Researcher: The target is the tRNA threonylcarbamoyladenosine biosynthesis protein TsaE from Aeriscardovia sp.

Target sequence: MAEEVKVKTCGVRETKKLGAILAPFLSPGDLLILRGPLGAGKTTFTQGLGEGLEAERPIISPTFTLAREVKVKFKGGREGLLIHVDAWRLKAQGGDIFEEFEALGIEDDFEGNSALVVAEWGDGVAEALSDRILYVDFARDPEKESERLISFTPKGFRALGDFKKKAEEVFGNSVD

Starting minibinder: SEAEKLIERVFRENGLPEKDLEEVLKYISGYEVEVSAKEEPGYILFFIRDLKTGNRSILAVPNYKRR

Folding the sequences together gives this model.
Amino acid sequence: MAEEVKVKTCGVRETKKLGAILAPFLSPGDLLILRGPLGAGKTTFTQGLGEGLEAERPIISPTFTLAREVKVKFKGGREGLLIHVDAWRLKAQGGDIFEEFEALGIEDDFEGNSALVVAEWGDGVAEALSDRILYVDFARDPEKESERLISFTPKGFRALGDFKKKAEEVFGNSVD
Amino acid sequence: SEAEKLIERVFRENGLPEKDLEEVLKYISGYEVEVSAKEEPGYILFFIRDLKTGNRSILAVPNYKRR
Repeated sequence: MAEEVKVKTCGVRETKKLGAILAPFLSPGDLLILRGPLGAGKTTFTQGLGEGLEAERPIISPTFTLAREVKVKFKGGREGLLIHVDAWRLKAQGGDIFEEFEALGIEDDFEGNSALVVAEWGDGVAEALSDRILYVDFARDPEKESERLISFTPKGFRALGDFKKKAEEVFGNSVD
Repeated sequence: SEAEKLIERVFRENGLPEKDLEEVLKYISGYEVEVSAKEEPGYILFFIRDLKTGNRSILAVPNYKRR
């Protein structure tokens, strides 16, 4: 039932393109949890998502940023929010990310089905936000510096067949 | 601006580093924003709302003097 999709990318441009390819398959109420070491391409991928969702401004992760809302357009022109969360600094200091989300009202936006959440470093914590989770795992190849293996694993999420077909059109044999 | 004054006051009151102040002020540079702050053990949270778009964000600034 759950179907994993794996894509090899080479360089920033391809990793960003992969994010843009995924974007049309996402909906408000979805939760993406990005996992992988620092510098593995998580923010680059999220920038591509923003481009594919016609984000009103570029996705960036400036110093100290914990969470940022960006207005986007989902499939069919439906307006909504992408909430980009980068919780590594807060977790390192022992903070409770959900307490801060309540203060901002992010859970209300999610329950109102108006927001897609993309969480870097949110595994084990962010899962409470949604039953529709897509895990995106980033691995580096120690011998091929620019190569990334990016794995997509649905949990309660929709089947990835259409996404896989679209990715195959662009990346060919690099999709498994 | 009122946002800049609030941020500067919170930094001054908590003895936070000038380089960190520069980064937070840079974050809001060129935007009209509404800002509030919450002191937590080990950090200060700045809740920022862009008045033009309504978009919200949270910055977490380390506060090593209050743990």

Modeller: All structures and outcomes here are computed, and none has been confirmed by experiment.

Researcher: What does A60->N do, in the binder's third strand?

Modeller: Predicted affinity increases greatly. Alanine offers only a backbone hydrogen bond to the target's F64. Asparagine keeps it, lies against target R89 and hydrogen-bonds to Q93, so its amide probably suits this polar patch. The mutant becomes the current lead.

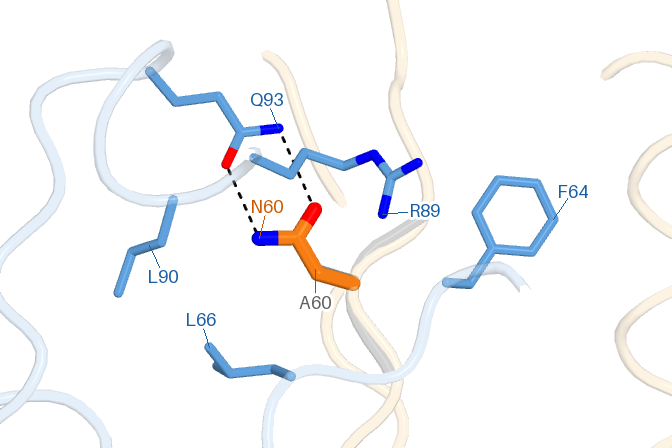
A60->N near target F64, R89 and Q93, with the old side chain gray, the new one orange and target residues blue. The close-ups each come from a single predicted structure, whose polar contacts are dashed; the description keeps to bonds found in a majority of the models.

Researcher: And K38->E, in the first strand?

Modeller: Predicted affinity decreases. The lysine forms a salt bridge with target E100, and glutamate puts a negative charge there instead, likely turning attraction into repulsion. K38 stays.

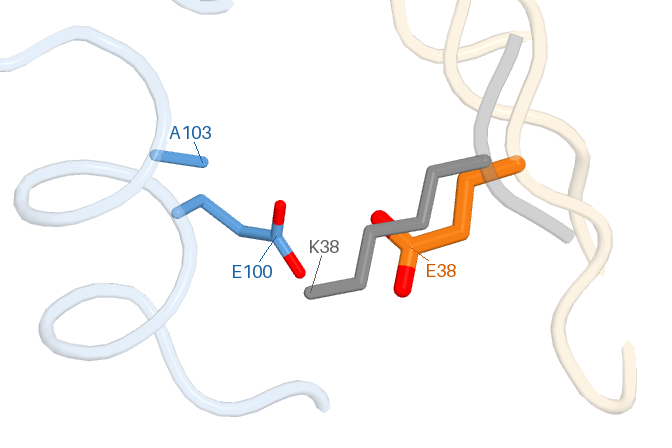
K38->E with target E100 and A103.

Researcher: What about E40->R/K52->R/K65->N?

Modeller: Together they increase predicted affinity and become the current lead. At first-strand position 40, a like charge near target E100 gives way to a salt bridge. That is the likeliest cause, since loop positions 52 and 65 make no lasting target contact before or after, but no swap is tested alone.

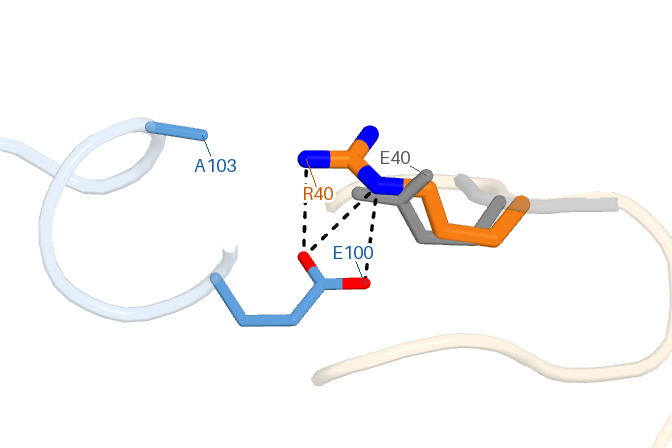
E40->R with target E100 and A103.

Researcher: How does Y27->Q/Y31->L/N55->L fare?

Modeller: Predicted affinity increases, and all three swaps carry forward. In the second helix, Q27 still rests on target P62 but trades tyrosine's hydrogen bond with R68 for one with the T63 backbone. In the third strand, N55 only grazes the target, whereas leucine settles against E69 and K71, plausibly along their hydrocarbon stems. Loop position 31 has no persistent contact either way. The credit can't be divided.

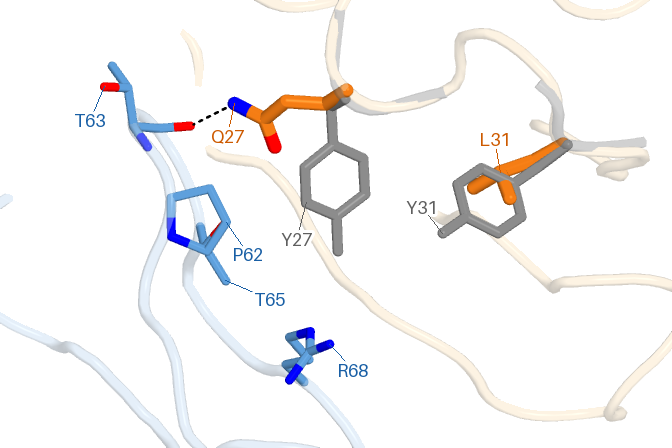
Y27->Q/Y31->L with target P62, T63 and R68.

Researcher: What happens with R56->M, in the third strand?

Modeller: There is a large decrease in predicted affinity, and no reliable binding arrangement emerges. In the current lead, R56 pairs its backbone with target E69, forms salt bridges with E69 and D109, and leans on F110. Methionine is long but uncharged, so it presumably cannot satisfy this acidic site.

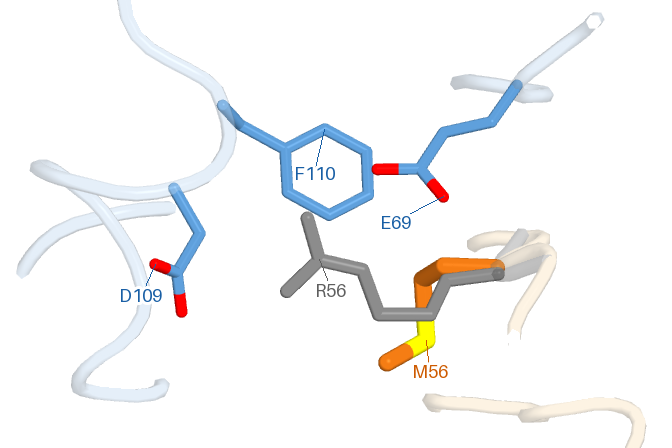
R56->M laid onto the current lead's pose, with target E69, D109 and F110.

Researcher: And K38->P/R40->Y/R56->N?

Modeller: Predicted affinity decreases sharply. N56 keeps the backbone pairing and hydrogen-bonds to target E69, but its salt bridges are gone. Y40 touches target E100 without a charge to pair with it, and P38 loses lysine's contacts with A103 and L104. Stripping positive charge from an acidic surface probably hurts, and proline may also disturb the strand.

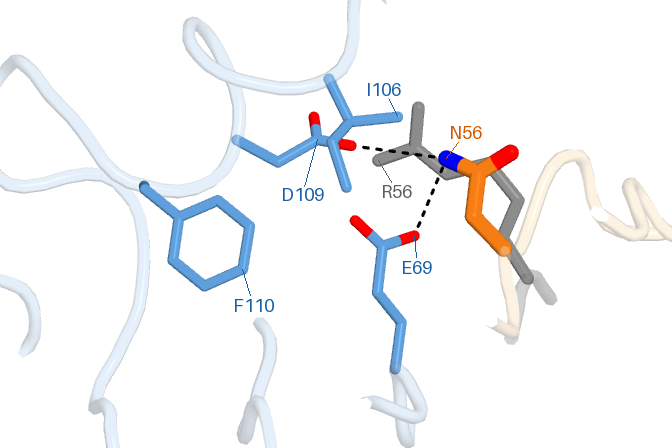
R56->N with target E69, I106, D109 and F110.

Researcher: What about K38->R?

Modeller: Predicted affinity is essentially unchanged. In the current lead, lysine hydrogen-bonds to the target's A103 backbone and touches L104, while arginine bridges to E100 instead. Either positive residue seems to serve, and K38 stays.

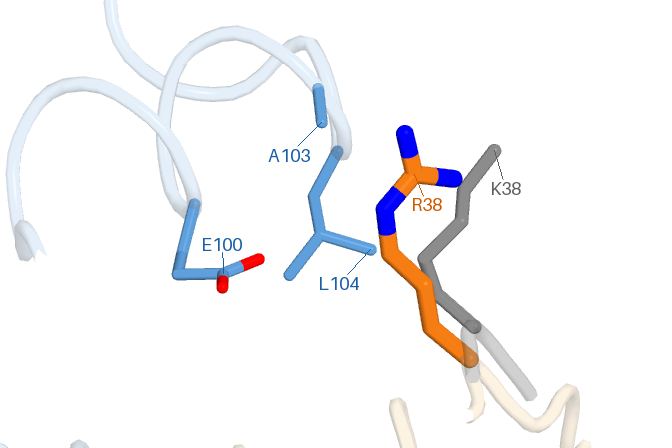
K38->R with target E100, A103 and L104.

Researcher: What comes of Y43->N/L55->V/N60->P?

Modeller: A steep decrease in predicted affinity, with the binder's placement left uncertain. Proline lacks a backbone NH, which could break position 60's pairing with target F64, and has no amide for Q93. The shorter side chains may also forfeit second-strand Y43's reach to target L90, Q93 and E100, and L55's to E69 and K71.

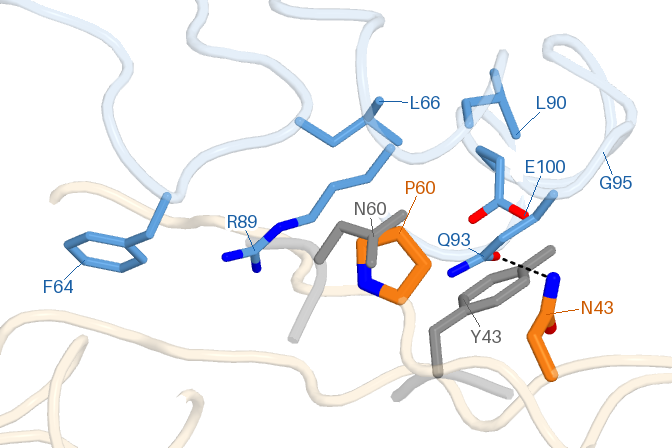
N60->P/Y43->N with target F64, R89, L90, Q93 and E100.

Researcher: And R40->T/Y43->F/N60->A?

Modeller: This mutant decreases predicted affinity. T40 loses the salt bridge to target E100, and F43 stays against L90 and Q93 but lacks the hydroxyl that bonds to E100. A60 retains only its backbone bond to target F64. Undoing the earlier gain at 60 likely contributes.

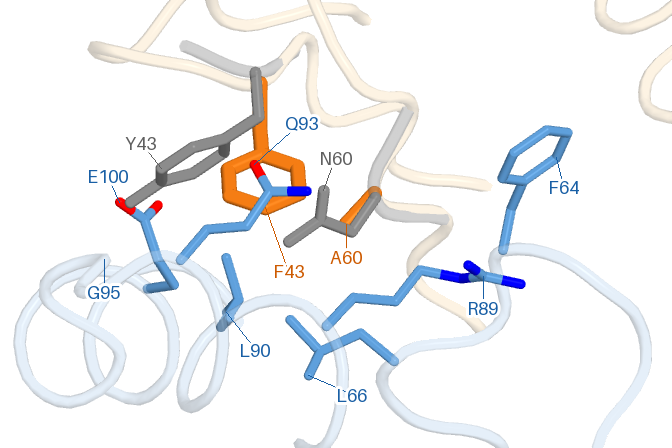
Y43->F/N60->A with target F64, R89, L90, Q93 and E100.

Researcher: How about L45->I/T53->N/R56->M?

Modeller: Predicted affinity decreases greatly, and the complex can't be modelled with confidence. In the current lead, second-strand L45 sits against target E100, and loop residue T53 just brushes K71. R56->M does comparable damage alone, so this says little about the other swaps.

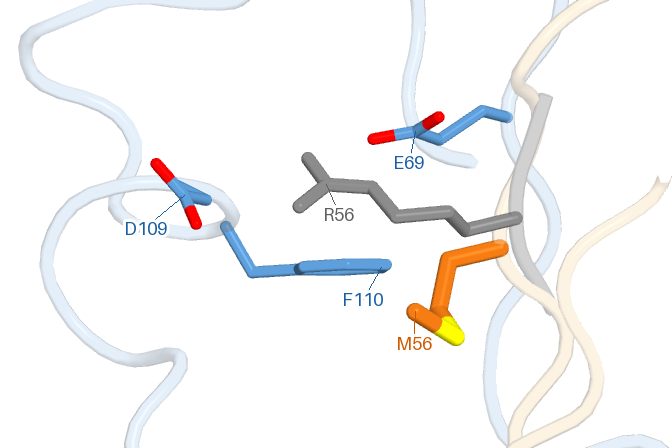
R56->M laid onto the current lead's pose, near target E69, D109 and F110.

Researcher: What does L55->M do?

Modeller: It leaves predicted affinity about level. Methionine keeps the contacts with target E69 and K71 and adds V70 and L81, while binder residues 38, 43 and 47 lose some packing. These changes may cancel, and L55 stays.

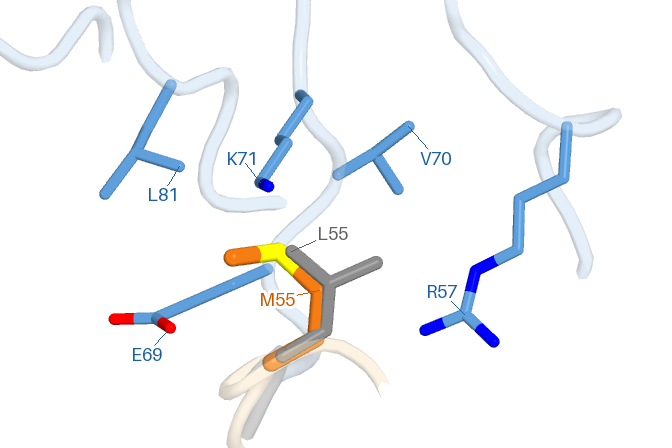
L55->M with target E69, V70, K71 and L81.

Researcher: And V61->H, further along that strand?

Modeller: Predicted affinity decreases markedly. Both residues touch target F64, but binder V24 loses its contact with that ring. A bulkier, more polar histidine may disrupt the hydrophobic cluster around it, though the contacts hardly explain so large an effect.

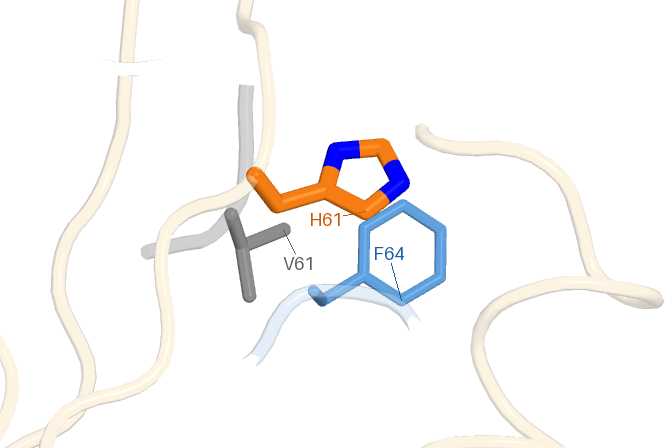
V61->H with target F64.

Researcher: What about V24->I/I58->R/L59->V?

Modeller: The decrease in predicted affinity is large, and no trustworthy complex results. Third-strand I58 normally nestles among target L66, A67, F101, L104 and I106, a greasy pocket likely to resist a charged arginine. Binder V24 and L59 both contact target F64, so their swaps could matter too.

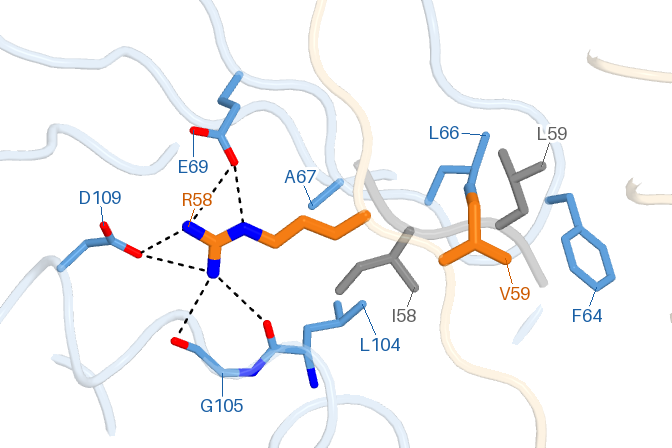
I58->R/L59->V with target F64, L66, A67 and L104.

Researcher: And P41->I/I58->V/N60->V?

Modeller: Predicted affinity decreases. V58 keeps the backbone pairing but no longer reaches target F101 or I106, suggesting an underfilled pocket. V60 trades contacts with target R89 and Q93 for nonpolar ones with L66 and L90. Either could be responsible, while loop position 41 makes no consistent contact with either residue in place.

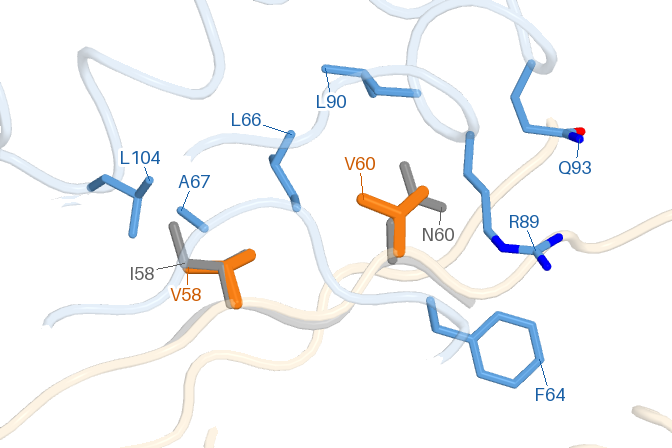
I58->V/N60->V with target L66, R89, L90, Q93 and L104.

Researcher: How does L59->H do by itself?

Modeller: It decreases predicted affinity. Leucine covers target F64 and T65, whereas histidine keeps only F64, and some packing loosens elsewhere. An aliphatic side chain appears to fit better.

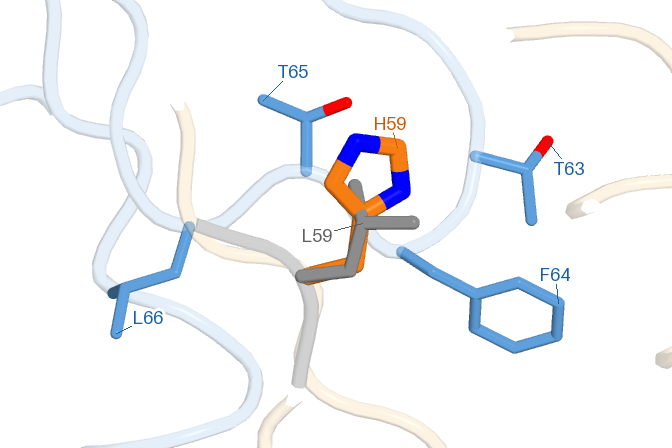
L59->H with target F64 and T65.

Researcher: What about Q27->Y/P41->L/N60->D?

Modeller: Predicted affinity decreases heavily, leaving no dependable model of the complex. Aspartate resembles asparagine in shape, but its charged side chain cannot donate a hydrogen bond, which may matter beside target Q93. Earlier designs dock with Y27, and position 41 lies off the interface, so D60 is a suspect, though unproven.

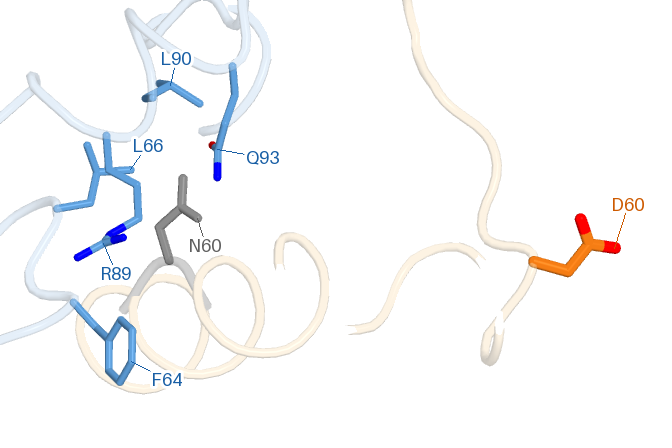
N60->D laid onto the current lead's pose, with target F64, R89 and Q93.

Researcher: And Q27->L/F47->Y/L55->P?

Modeller: Predicted affinity decreases. L27 stays on target P62 but loses the hydrogen bond to T63. In the second strand, Y47 leaves target I106 and F110 for L104 and a hydrogen bond with E100, while binder Y43 loses its own bond to E100. P55 still touches target E69 and K71, though proline may strain the strand. No single cause stands out.

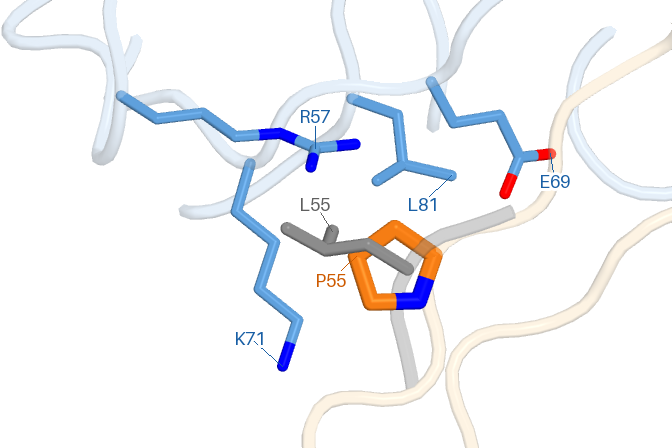
L55->P with target E69 and K71.

Researcher: Which design comes out best overall?

Modeller: The current lead, carrying Y27->Q/Y31->L/E40->R/K52->R/N55->L/A60->N/K65->N. Its predicted affinity is far above the starting design's, and its interface is modelled with confidence.

Final sequence: SEAEKLIERVFRENGLPEKDLEEVLKQISGLEVEVSAKERPGYILFFIRDLRTGLRSILNVPNYNRR

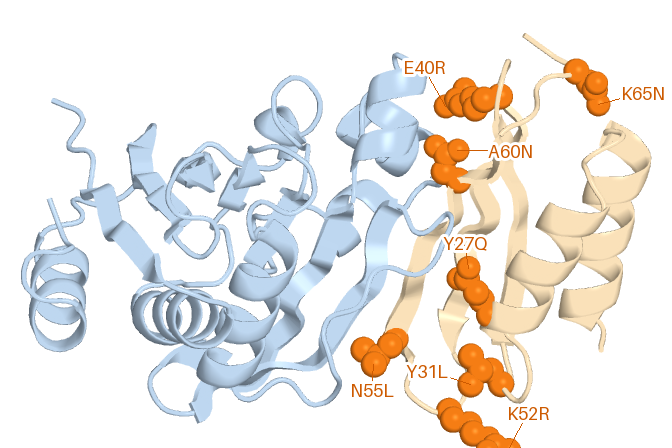
The final complex, with the target pale blue, the binder pale orange and side chains that differ from the start as orange spheres.

Researcher: So what does this target want from a binder?

Modeller: The predictions favor a strand whose backbone pairs with target F64, L66, A67 and E69 through binder positions 56, 58 and 60. They favor arginine at 56 for target E69 and D109, isoleucine at 58 for the hydrophobic pocket, and asparagine at 60 for R89 and Q93. Aliphatic binder residues V24, L59 and V61 surround target F64, and leucine or methionine serves at 55. Positive residues at 38 and 40 suit the area around target E100. Binder Q27, Y43 and F47 look worth keeping, although they change only alongside other swaps.

The predictions disfavor acidic residues facing target E100, an uncharged residue at binder position 56, and histidine at 59 or 61. With less certainty, they also argue against a charged or smaller residue at 58, aspartate at 60 and proline within the strands.